Designing a minibinder against a bacterial HD domain-containing protein

A lone tryptophan stood out on our target, a bacterial HD domain-containing protein, in a mostly helical site that mixed hydrophobic and charged side chains.

The target sequence was: MADINYENLDCSYSIRLIDKLKSLDTKNVLDFNLINKAIYWAKKYHGDQKRKSGEPYYSHPLEVACMISEYKLKTDVIVASILHDIVEDT

The starting binder, 86 residues long, was: QSEEEMDKLMAEGLKKLGKLFKEIDFSKYKSPKLRRIAKIVLAAAVFMKARGKNISENEVMSLFELIKKGNLKKAMKLFNEILERQ

Backbone model:
């Protein structure tokens, strides 16, 4: 079964995260379907919100996920990195 | 296992995480990096439990209490033990 495309996410941030994770995941241990779902949830809950600098609110969780993946290459940690800020905005 | 069922479990996890976050004064973590790690550890535990991973409610609440007390060192030790057994 091909990977599920959870709608048209912001390609620039999502592509950078996914590309970095794939480059790190040499043993193929990550569940990219769940990671893409977490990206979809982050975008859905942040919506069109922007920071004062003009960047989307959801870009920061994706940047955090990029950073932490070098220390803990585990699906559950990466998903949590993507989703942890949603609660504070809702 | 349906997509709709998993979405419901994740939404319930987000609600639980929100309640737990409201009980924690994260400003006691002076470093923005440590503050973010504390949030991520608790979030991971909550979502793992919601997804039926090998983690107990007692372990989620133990992580919560350690993080609430500001004891990230012990929280990370417990969290790493949980991760290693998955």

Binder helix 1 lay against that tryptophan, W41, and reached the target's V87. Helix 2 covered the target's I68 and H84, with salt bridges to D76 and E88, while helix 4 touched V77. Each trial changed the best design so far, the incumbent. Every structure here, and every rise, fall or tie, was computed rather than measured.

Trial 1. With K39M, A43Y and F47M, all in helix 2, predicted affinity fell sharply. The variant could not be placed reliably, leaving only the old contacts as clues. K39 had formed a salt bridge with target E88, and F47 had rested on target L83. Methionine could not supply that charge, and tyrosine may have been too large beside target A80 and H84.

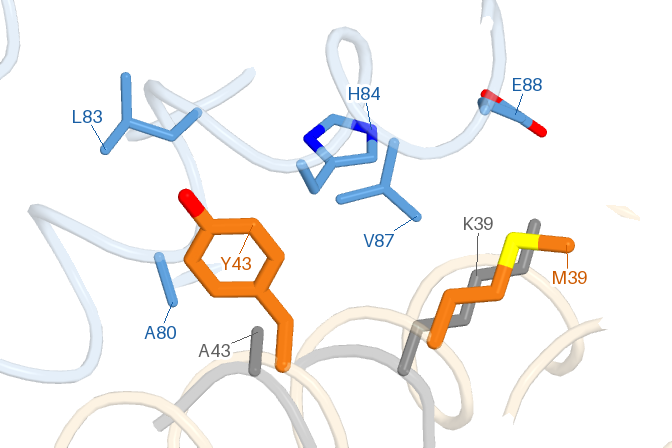
A43Y and K39M near target A80, H84 and E88, with old side chains gray, new ones orange and target residues blue. Here and below, any dashes link polar atoms that lie close in one sampled model; the discussion ignores those that don't recur across predictions.

Trial 2. E3K, K39F, R51P and F79A together lowered predicted affinity greatly, and no dependable pose emerged. The changes removed the side chains bridging to target E88 from position 39 and to D76 from position 51, along with a ring that had covered V77. Proline may also have disturbed helix 2.

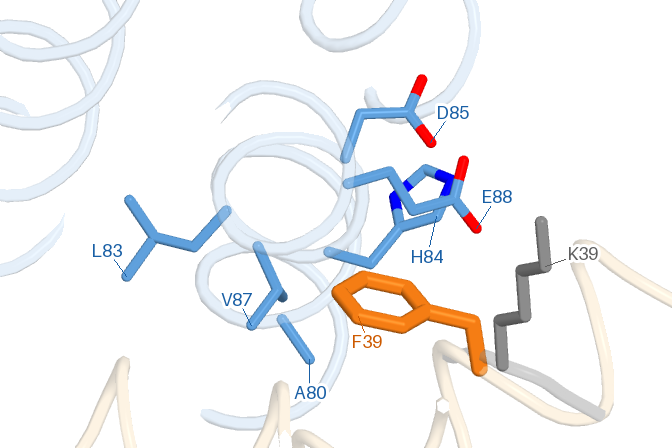
K39F near target H84 and E88, with the variant laid onto the earlier design's pose.

Trial 3. Next came M10I, R36M and N80D, in helices 1, 2 and 4, and predicted affinity rose. M10 had only grazed target L83, whereas I10 nestled against L34, K37, W41 and L83, suggesting a better fit for the branched side chain. Binder position 36 traded target H84 for V64, and D80 gained a salt bridge with target K72. All three changes entered the new incumbent.

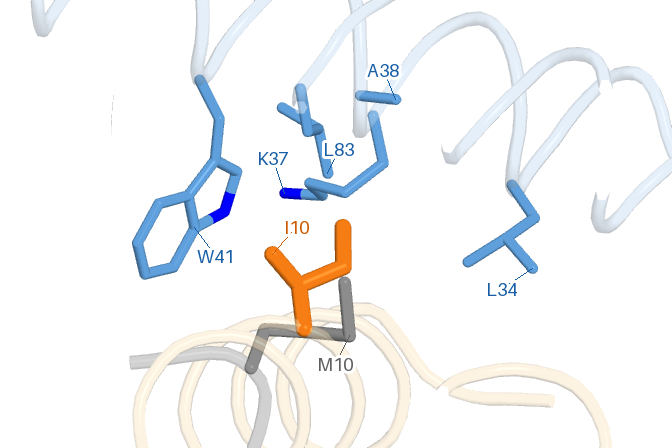
M10I among target L34, K37, W41 and L83.

Trial 4. E3S, M6V, K53Q and Q86N left predicted affinity about level. In helix 1, S3 replaced a salt bridge to target K37 with a hydrogen bond, and V6 still met target L34 and K37. The two loop positions made only glancing contact. These changes were not kept.

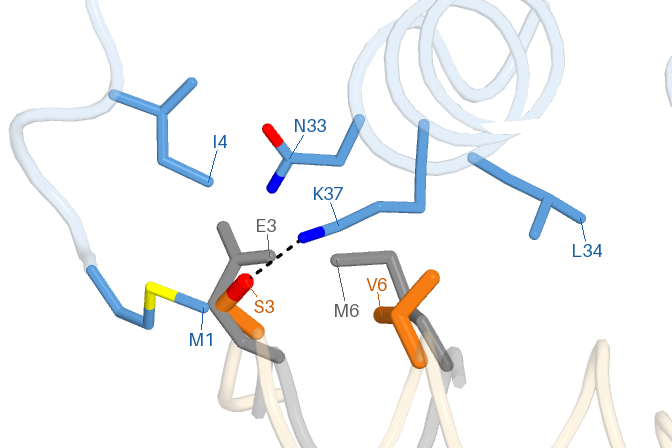
M6V and E3S beside target N33, L34 and K37.

Trial 5. After I10S, I40F and M48I, predicted affinity fell steeply, and the binding geometry became uncertain. Serine probably filled the hydrophobic patch by target W41 poorly. In helix 2, I40 had fitted against target I68, S81 and H84, where a phenyl ring may have lacked room, and M48 had leaned on target D76.

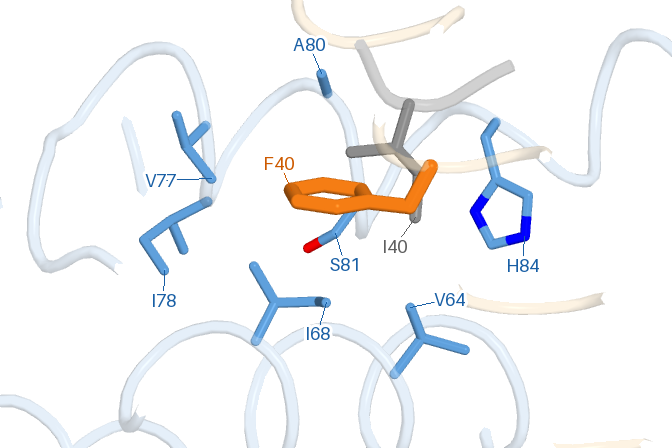
I40F among target I68, S81 and H84.

Trial 6. L14D, I40V and R51K produced a large fall in predicted affinity. Binder L14 had packed against target W41 and I86, but aspartate merely brushed V87 and T90, plausibly because a charge suited this greasy surface badly. V40 lost target H84, and K51 kept the bridge to target D76 without arginine's packing on L34 and D76.

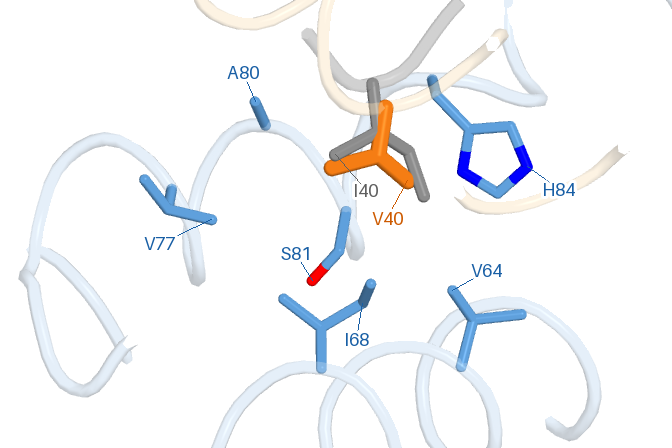
I40V beside target I68, S81 and H84.

Trial 7. The changes were I10V, A11Y, I40K and A44N, and predicted affinity fell far below the incumbent's. No trustworthy arrangement was found. I40 and A44 had faced target I68 and V77 respectively, so burying a charge and an amide there was a likely cost. Both helix 1 changes also altered side chains that had met target W41.

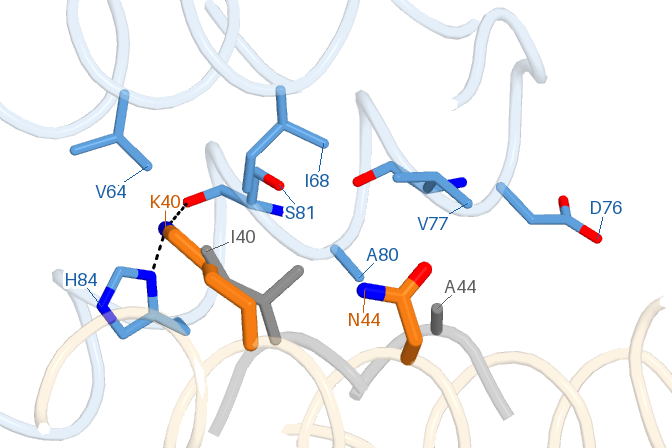
I40K and A44N near target I68, V77 and H84.

Trial 8. E3R, I10L, A11R and I40S sent predicted affinity sharply down. Leucine at 10 retained only target W41, and serine at 40 only I68. R3 lost the pairing with target K37, as might be expected of like charges, and R11 no longer rested on W41. Thinner packing on both helices may explain the fall.

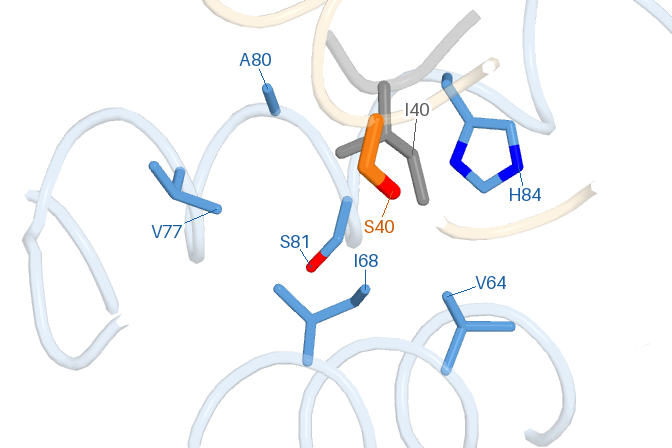
I40S with target I68, S81 and H84.

Trial 9. With E3S, M6A and K8R, all in helix 1, predicted affinity held roughly steady. S3 hydrogen-bonded to target K37, and A6 kept K37 while giving up N33 and L34. Position 8 had no lasting contact either way. The long methionine at 6 looked dispensable, but the incumbent stayed.

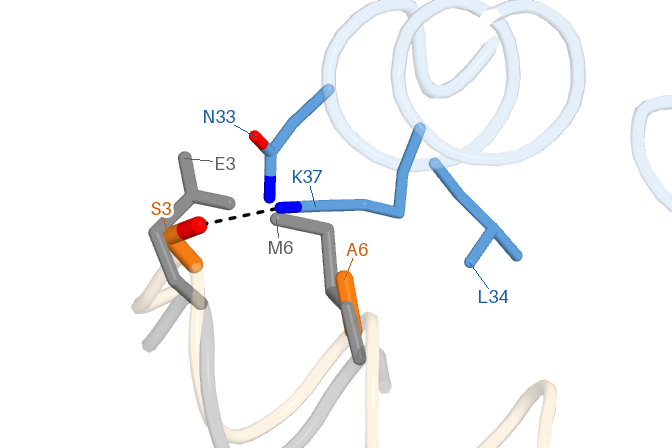
M6A and E3S near target N33, L34 and K37.

Trial 10. Combining E3S, M6K, I10M and M36R made predicted affinity fall a long way. Back as methionine, position 10 scarcely reached target L83, and K6 had no stable partner. Binder D7 and A11 also lost contacts with target W41. R36 gained a hydrogen bond to target H60, apparently too little to offset the loosening of helix 1.

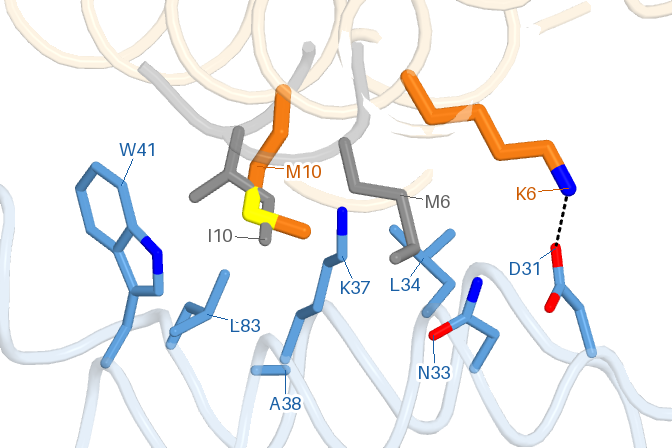
I10M and M6K near target L34, K37, W41 and L83.

Trial 11. Under I10F, A11I and K39Y, predicted affinity fell. F10 and I11 kept their predecessors' partners, so those contacts did not explain the result. Y39 exchanged the salt bridge to target E88 for a hydrogen bond, and binder L14 slipped off target W41. Lost charge pairing and crowding around the tryptophan were both possible causes.

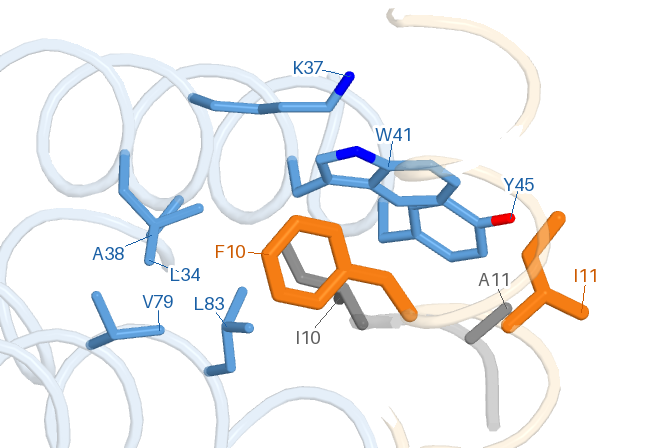
I10F and A11I around target L34, W41 and L83.

Trial 12. M6A, M36R and D80N left predicted affinity essentially unchanged. A6 touched target L34 and K37, R36 hydrogen-bonded to target H60 while packing on V64 and H84, and N80 held target K72 through a hydrogen bond. Undoing two changes from trial 3 at no clear cost pointed to I10 as the likely source of that gain, although M6A blurred the comparison.

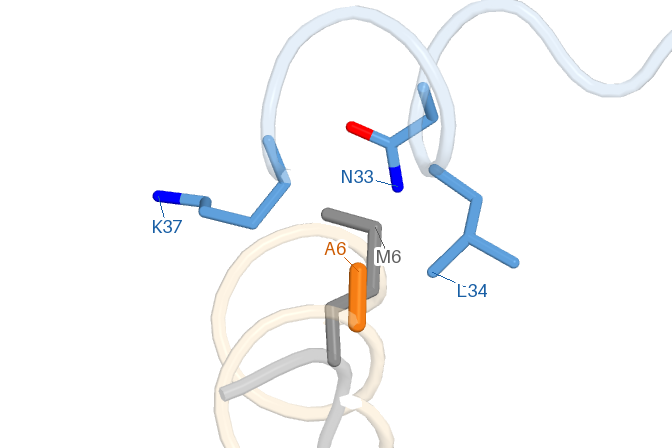
M6A beside target N33, L34 and K37.

Trial 13. L14V, K39A, A43V and A44V brought a steep fall in predicted affinity, with no convincing placement of the binder. The side chain facing target W41 and I86 was shortened, and the charge facing E88 removed. The helix 2 alanines had sat against target A80 and V77, where valines may have wedged the helices apart.

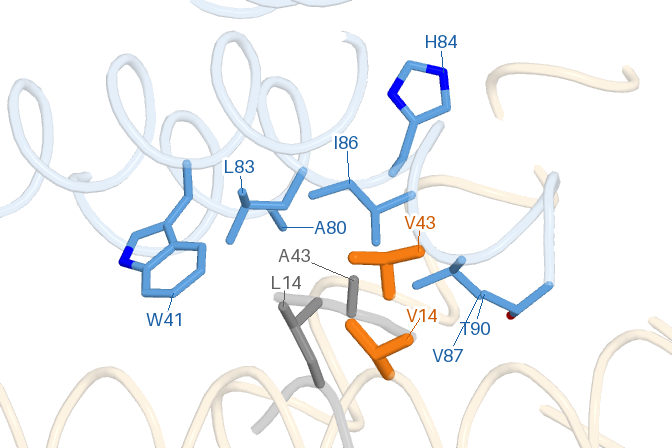
L14V and A43V near target W41, A80 and I86.

Trial 14. With F21D, A44Y and M48N, predicted affinity fell heavily. The binder shifted, with position 21 leaving target V87, position 48 leaving D76, and Y44 meeting M67 where alanine had met V77. Bulk at 44 and lost hydrophobic packing could each have driven the move.

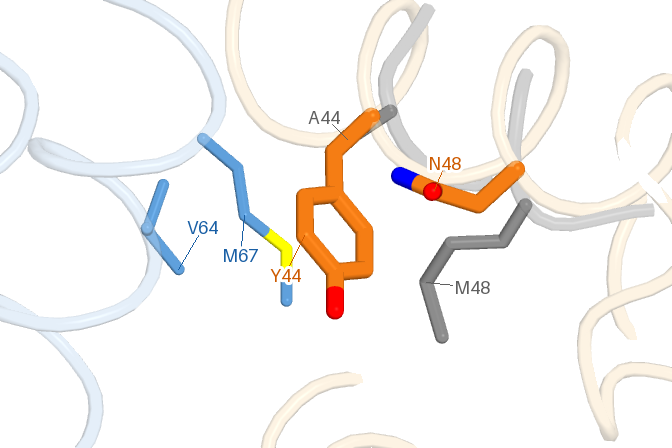
A44Y and M48N with target V64 and M67, the old binder laid onto the new pose.

Trial 15. With Q1S, E3S, M6A and G18K, predicted affinity rose. In helix 1, G18 had only skimmed target V87, but lysine reached T90, packing against it and hydrogen-bonding to its backbone. S3 and A6 stayed on target K37, and S1 had no settled contact. Since E3S and M6A had been part of a tie in trial 9, G18K was the likeliest contributor, though it was never tried alone. All four changes were carried forward.

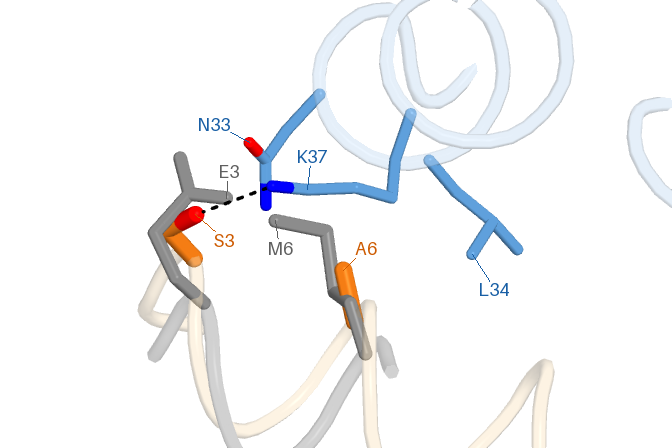
M6A and E3S alongside target N33, L34 and K37.

Trial 16. L9I, Y29F and E84D made little difference to predicted affinity. I9 in helix 1 turned a faint touch on target L34 into packing, without evident benefit. Position 29 in a loop and position 84 in helix 4 still had no consistent target partner, and the incumbent stood.

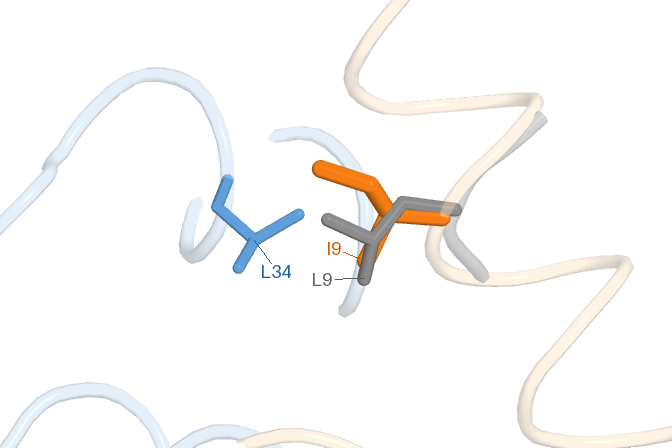
L9I beside target L34.

The best design came from trial 15, carrying Q1S, E3S, M6A, M10I, G18K, R36M and N80D. Its predicted affinity was far above the start's, and its interface was modelled with confidence.

Its sequence was: SSSEEADKLIAEGLKKLKKLFKEIDFSKYKSPKLRMIAKIVLAAAVFMKARGKNISENEVMSLFELIKKGNLKKAMKLFDEILERQ

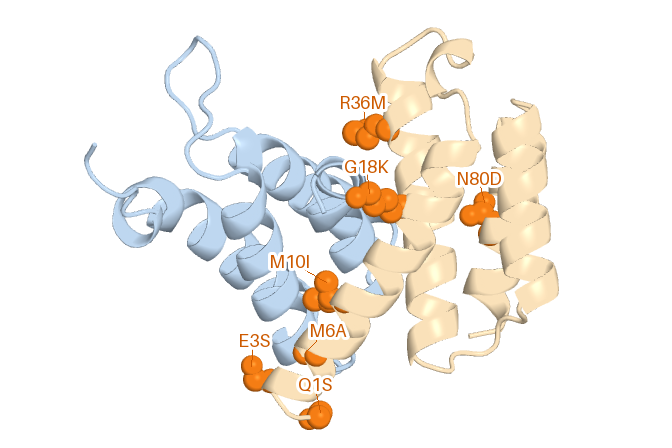
The whole final complex, with the target pale blue, the binder pale orange and side chains that differ from the start as orange spheres.

So what did this target want? Because changes always came in groups, the preferences at single positions remained inferences. On binder helix 1, the predictions favored isoleucine at 10 among target L34, W41 and L83, with a small A11 beside it and hydrophobic L14, L17 and F21 continuing over target V87. They also favored a design with lysine at 18 reaching target T90, while positions 3 and 6 tolerated small side chains.

On helix 2, the predictions favored isoleucine at 40 against target I68, S81 and H84, alanines at 43 and 44, and hydrophobic F47 and M48. Positive charges flanked this core, with binder K39 paired to target E88 and binder R51 to target D76. Positions 36 and 80 appeared more forgiving. The designs they disfavored put polar or charged groups into the hydrophobic core, reshaped either isoleucine, added bulk at 11, 43 or 44, or gave up those flanking salt bridges.